Client: A loop arginine sits beside a patch of methionine and proline on my target, an HTH arsR-type domain-containing protein. The target sequence is: MNYQSLRQDELERVSSLFKILGHPKRLQLLYLLMQNRMTVSEISQALEWEQSAVSHQLQLLKQKKLVTASRRGKNMVYQLTSPQIMALIADAIEDRNLGR

My starting design, a 92-residue minibinder, is: NYQKRVDNTNDPEELRRLIKIFKKGIKETEKAIKKLEKELAKAKKAYAEGGGDPKELAEEIAELEFEIAQNDVRRRSYKRMKEEAQEKLAAN

Folding the sequences together gives this model.
Amino acid sequence: MNYQSLRQDELERVSSLFKILGHPKRLQLLYLLMQNRMTVSEISQALEWEQSAVSHQLQLLKQKKLVTASRRGKNMVYQLTSPQIMALIADAIEDRNLGR
Amino acid sequence: NYQKRVDNTNDPEELRRLIKIFKKGIKETEKAIKKLEKELAKAKKAYAEGGGDPKELAEEIAELEFEIAQNDVRRRSYKRMKEEAQEKLAAN
């Protein structure tokens, strides 16, 4: 029987990632970005949050490399960096028994 | 916000209206995915055969995979909301 352990630095990195994803407000923002690329104003309107609150969440997500921004005219448009993260979250949502 | 509309109504006519919208959303996203998958297959074949700039092809493949993932999330969202609306309609 052969198996491998995760290195300690990878355990910490992945654990930190799940802690970020596990915050309800961030998860809601991520779910919007799973469906569309969006500006701060568009996210603010969709979630009915203050733009400053949206910006703070996007800055955290960008620091953790979960979102990226690109320019569309004078506005920054945000998107998720990874289709694999989208699939992970979508699969968790679909299985209604997980986390019960 | 369609999820909120489903959550906040028990009116059978509103539920039937929402179900029609969600069925259309499923069909539209399925059509988009099929088109993107055809484009992805062409880009992957070109990459494997060395038929263009490999950096440009890799970027195109990554973008197509991302768009497919986004459309699949939209499709799943419509499907889930449709099922919820159908369950509410059946309970009335």
């Amino acid at each position: 029987m052969n198996y491998q352990s995760l290195r300690q630095d990878e355990l910490e990195r992945v654990s930190s990632l799940f802690k970020i994803l596990g915050h309800p407000k961030r998860l809601q923002l991520l779910y919007l970005l799973m469906q569309n690329r969006m500006t701060v104003s568009e996210i603010s309107q969709a979630l009915e949050w203050e733009q400053s609150a949206v910006s703070h969440q996007l800055q955290l997500l960008k620091q953790k490399k979960l979102v990226t921004a690109s320019r569309r005219g004078k506005n920054m448009v945000y998107q998720l960096t990874s289709p694999q993260i989208m699939a992970l979250i979508a699969d968790a949502i679909e299985d209604r028994n997980l986390g019960r | 916000n369609y999820q909120k509309r489903v959550d906040n109504t028990n009116d059978p006519e509103e539920l039937r209206r929402l179900i029609k919208i969600f069925k259309k959303g499923i069909k539209e996203t399925e059509k988009a995915i099929k088109k993107l998958e055809k484009e992805l297959a062409k880009a992957k074949k070109a990459y494997a055969e060395g038929g263009g700039d490999p950096k440009e092809l890799a970027e195109e493949i990554a973008e197509l995979e991302f768009e497919i993932a986004q459309n699949d999330v939209r499709r799943r969202s419509y499907k889930r909301m449709k099922e919820e609306a159908q369950e509410k309609l059946a309970a009335n």

How do they meet?

Consultant: Through the binder's third helix. Its E63 pairs with that arginine, target R37, while its F66, A69, Q70 and V73 cover a surface including target P83, M86 and M34. Farther along, binder R74 hydrogen-bonds to target Q35 and N36, binder R76 pairs with target D91 and E94, and binder S77 and R80 reach target Y31. Every structure here is predicted, and every effect comes from a computed interface score that no experiment confirms. Each round is compared with the parent, the best design so far.

Client: What does F66I do?

Consultant: It is predicted to boost binding and is carried forward. Phenylalanine lies against target R37, Q79, L80, P83 and M86, whereas isoleucine keeps only Q79 and P83. However, binder Q70 gains contact with target M34, Q35 and N36, so a smaller hydrophobic side chain may let the helix settle closer.

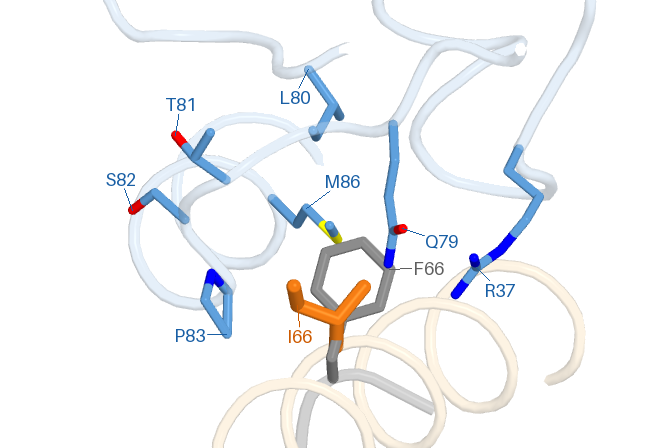
F66I with target R37, Q79, P83 and M86; close-ups show the old side chain in gray, the new in orange and target residues in blue. These views use one predicted model apiece and draw its polar contacts as dashes; the discussion ignores those that don't recur across predictions.

Client: And Q70G?

Consultant: Computed binding goes down, so the parent stays. Glutamine hydrogen-bonds to the backbone of target L33 and rests against M34, Q35, N36 and M86. Glycine only grazes M34 and M86. It probably leaves a gap, and it also tends to destabilize helices.

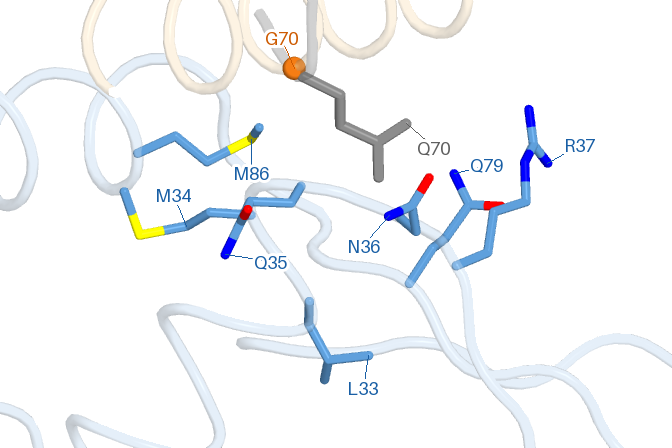
Q70G with target L33, M34, Q35, N36 and M86.

Client: What about E65H+V73E?

Consultant: The pair is predicted to be very harmful and is dropped. In the parent, E65 skims target P83 and V73 sits against target Y31 and M34. The variant cannot be placed reliably, so its contacts are unknown. A charge on that hydrophobic patch could be costly, but neither change is isolated.

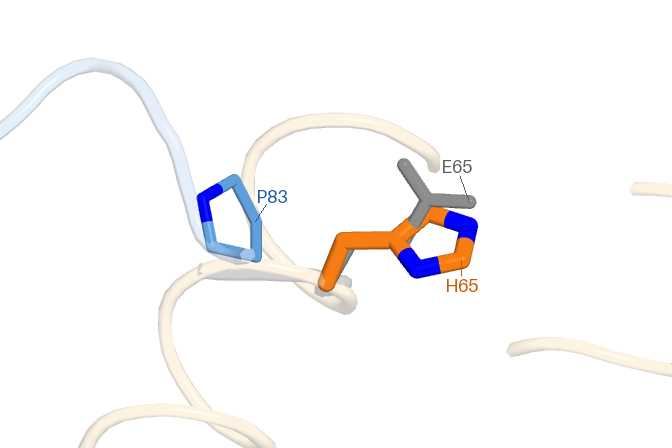
E65H near target P83, overlaid on the parent's pose.

Client: How does E84D fare?

Consultant: It is predicted to be harmless but brings no gain, and is not kept. Late in the third helix, glutamate hardly reaches target R96, while aspartate forms a salt bridge with it. An ion pair at the rim may add little because water competes for both charges.

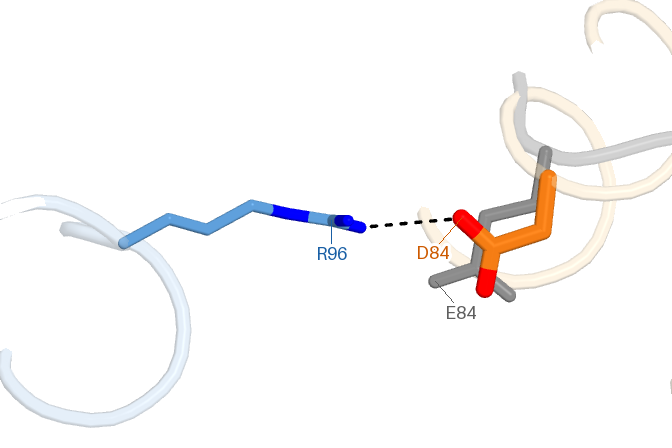
E84D with target R96.

Client: What happens with I66S+R74T+R80S?

Consultant: It scores far below the parent. Beforehand, binder I66 contacts target Q79 and P83, binder R74 leans on target Q35, and binder R80 brushes target I93, E94 and R96. Afterward there is no dependable pose. Short polar side chains may remove support all along the helix, though each one's share is unknown.

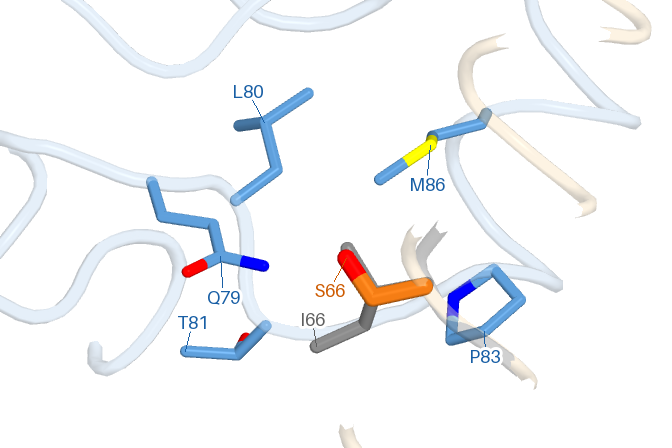
I66S near target Q79, P83 and M86, overlaid on the parent's pose.

Client: And Q70R+V73L+E87Y?

Consultant: Computed binding goes down sharply. The parent's Q70 bonds to the backbone of target L33, its V73 meets target Y31 and M34, and its E87 just reaches target R96. The variant's placement is too uncertain to show what replaces these contacts or which change matters most.

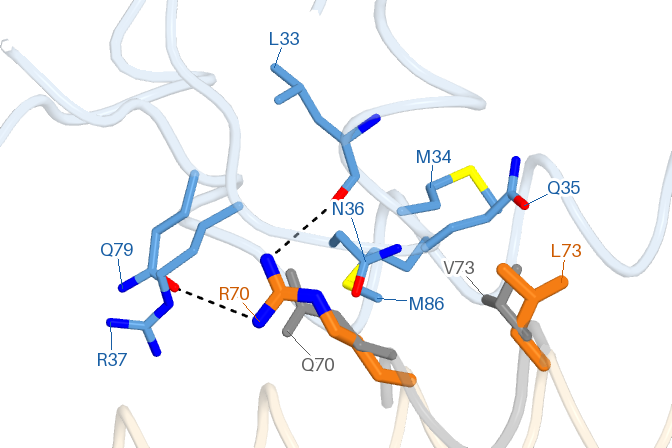
Q70R+V73L with target L33 through R37, Q79 and M86.

Client: What about Q70R+V73F?

Consultant: It is inferior by the score, so the parent stands. Binder R70 trades the backbone bond to target L33 for a bond to Q79, and brings its positive charge near target R37. Binder F73 keeps valine's partners and adds target Q35 and A90, but binder I66 loses target Q79 and binder R74 loses target Q35. Repulsion, crowding or both could be responsible.

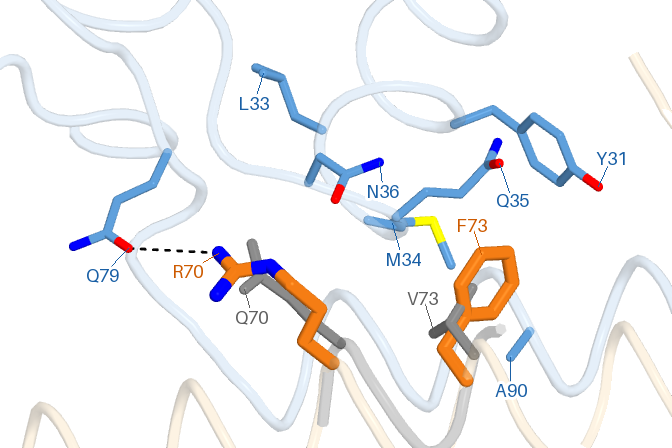
Q70R+V73F with target Y31, M34, Q35, Q79 and A90.

Client: How does A62K+Q70M compare?

Consultant: It is predicted to be helpful and becomes the parent. Binder M70 gives up glutamine's backbone bond and lies against target N36, R37 and M86, while binder A69 also gains M86. Binder K62 lightly touches target T81, where alanine has no stable partner. A flexible nonpolar chain plausibly suits the surface around M86, but the two changes share the credit.

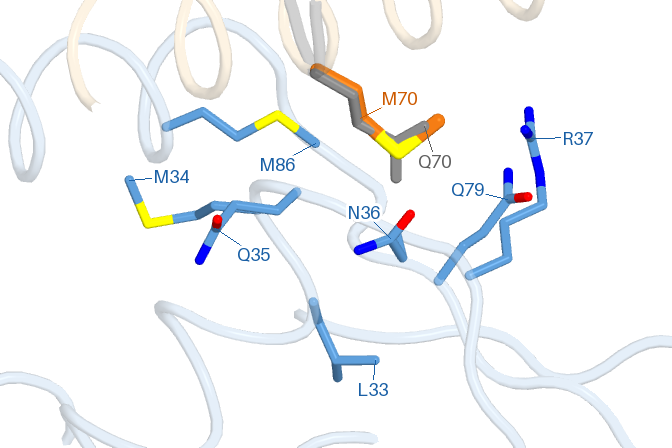
Q70M with target L33 through R37, Q79 and M86.

Client: What does R5E do?

Consultant: Computed binding is about level, and the change is not kept. The position lies in the binder's first helix, and neither side chain has a lasting target contact, which probably explains why reversing the charge is tolerated.

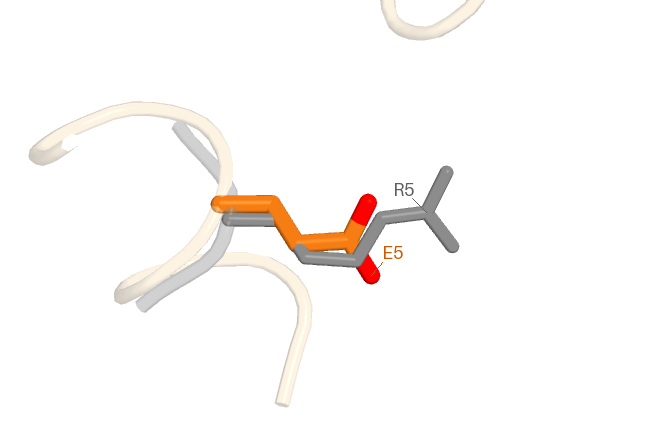
R5E, with no target residue near enough to draw.

Client: And E67D+S77H+E84Q?

Consultant: Computed binding goes up, and all three are carried forward. The parent's S77 only grazes target Y31 and Q35, whereas histidine both hydrogen-bonds to Y31 and lies against it. Binder D67 preserves the salt bridge to target R37, and position 84 has no regular partner either way. Binder K62 also gains a bond to the backbone of target T81, and binder R80 a salt bridge to target E94. Histidine meeting tyrosine is an appealing explanation, but this round does not isolate it.

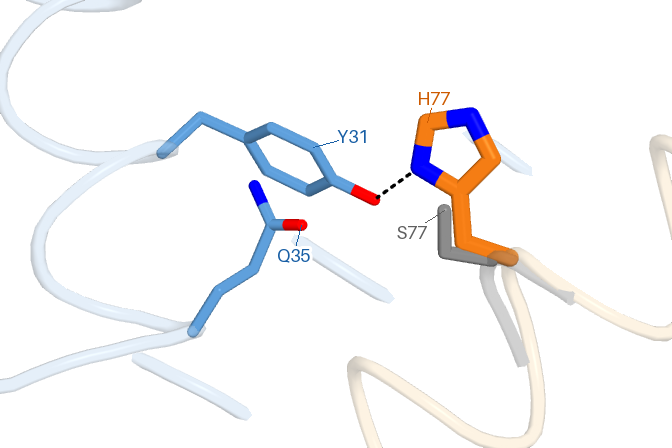
S77H with target Y31 and Q35.

Client: What comes of I66E+R80K?

Consultant: It is predicted to diminish binding greatly. The parent's I66 rests on target T81 and P83, and its R80 engages target Y31, I93 and E94. No trustworthy pose emerges for the variant. Glutamate may bury a charge, and lysine may not reproduce arginine's spread of contacts; either could contribute.

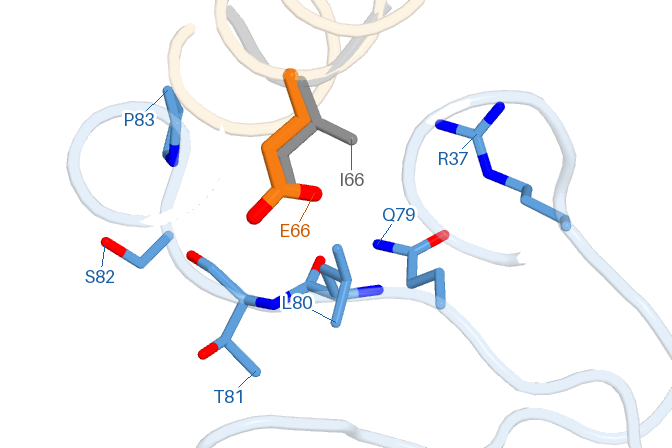
I66E near target R37, T81 and P83, overlaid on the parent's pose.

Client: How about Y47L+D67E+H77Q?

Consultant: That scores below the parent and is dropped. Position 47, in the binder's second helix, has no consistent target contact before or after. Binder E67 keeps the salt bridge to target R37 and adds packing there, while binder Q77 bonds to and lies against target Y31 as histidine does. The contacts do not explain the loss.

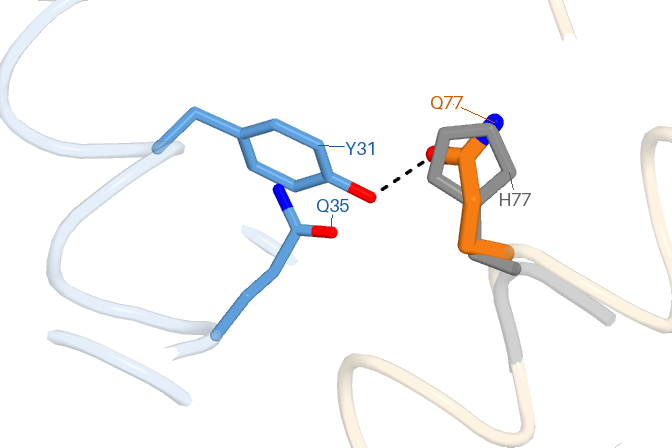
H77Q with target Y31 and Q35.

Client: What does R74K do?

Consultant: It is predicted to be harmless, scoring about even, so R74 stays. Both side chains hydrogen-bond to the backbone of target Q35 and to N36, and both lie along Q35. Either long, positive hydrogen-bond donor seems to serve.

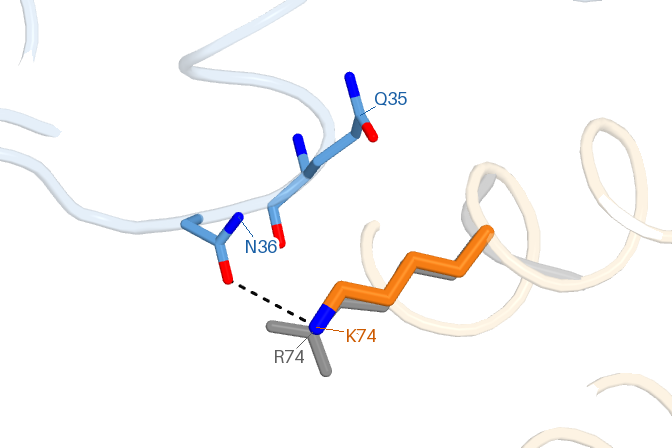
R74K with target Q35 and N36.

Client: And I66T?

Consultant: It is predicted to be harmful. Isoleucine sits against target T81 and P83, whereas threonine makes only glancing contacts, and binder E63 loses its bond to target Q79. Threonine is similarly branched but smaller and polar. Together with F66I, this suggests a preference for a medium-sized hydrophobic side chain.

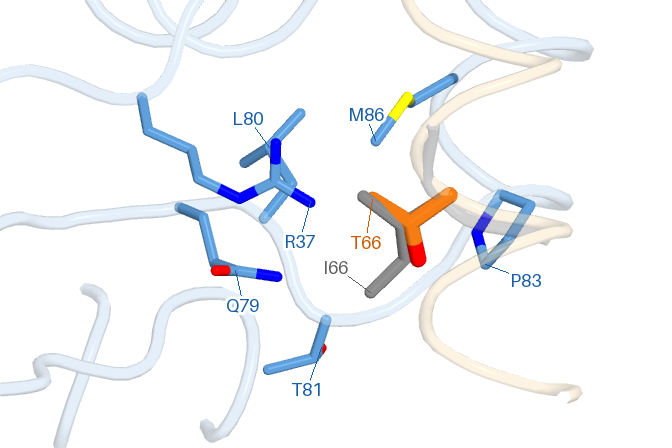
I66T with target Q79, T81, P83 and M86.

Client: What about M70L+R74K+H77R?

Consultant: It is far inferior by the score. The parent's M70 spans target M34 through R37 and M86, its R74 bonds to target Q35 and N36, and its H77 holds target Y31. The variant's own contacts cannot be read with confidence. Since R74K alone is neutral, suspicion falls on the branched leucine, the new arginine or the combination.

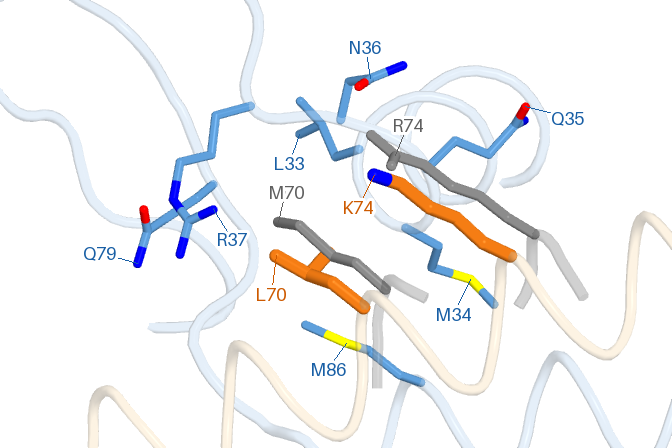
M70L+R74K with target L33 through R37, Q79 and M86.

Client: How does R74E fare?

Consultant: Computed binding goes down steeply, and the parent stays. Arginine's bonds to target Q35 and N36 vanish, glutamate finds no stable partner, and binder M70 loses Q35 too. Glutamate cannot donate a hydrogen bond to a backbone carbonyl, which may be why lysine is tolerated here and glutamate is not.

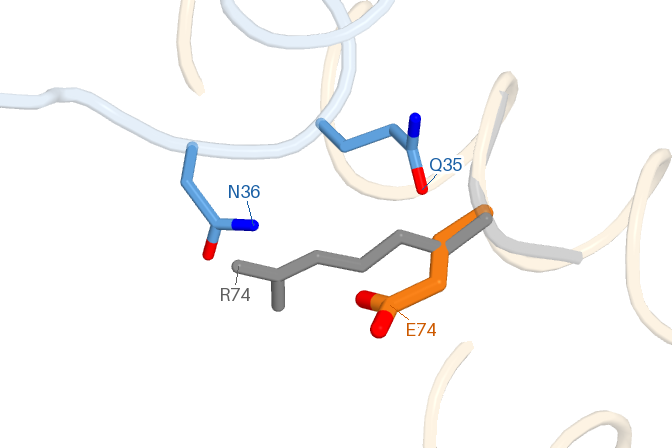
R74E with target Q35 and N36.

Client: Which design is best overall?

Consultant: The one carrying A62K+F66I+E67D+Q70M+S77H+E84Q. It scores far above the start, and its interface is predicted with confidence. Its sequence is: NYQKRVDNTNDPEELRRLIKIFKKGIKETEKAIKKLEKELAKAKKAYAEGGGDPKELAEEIKELEIDIAMNDVRRRHYKRMKEQAQEKLAAN

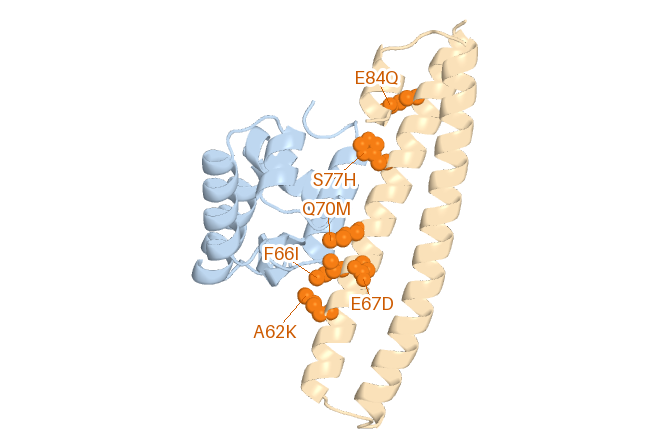
The final complex, with the target in pale blue, the binder in pale orange and side chains that differ from the start as orange spheres.

Client: So what does this target want from a binder?

Consultant: The predictions favor one helix with a nonpolar center and polar flanks. In the center, they favor a medium hydrophobic residue at binder 66 against target T81 and P83, alanine at 69, flexible methionine at 70 between target M86 and the N36–R37 loop, and valine at 73 against target Y31 and M34.

On one flank, acidic binder residues at 63 and 67 pair with target R37, and lysine at 62 reaches the backbone of target T81. On the other, the predictions favor arginine or lysine at binder 74 for target Q35 and N36, histidine at 77 for target Y31, and arginines at 76 and 80 for the target's acidic D91 and E94 patch. The evidence is cleanest at 66 and 74; the other choices rest mainly on combined changes or modelled contacts.

They disfavor threonine or phenylalanine at binder 66, glycine at 70 and glutamate at 74. More tentatively, they argue against a negative charge at 66 or 73, and against a positive charge at 70, beside target R37.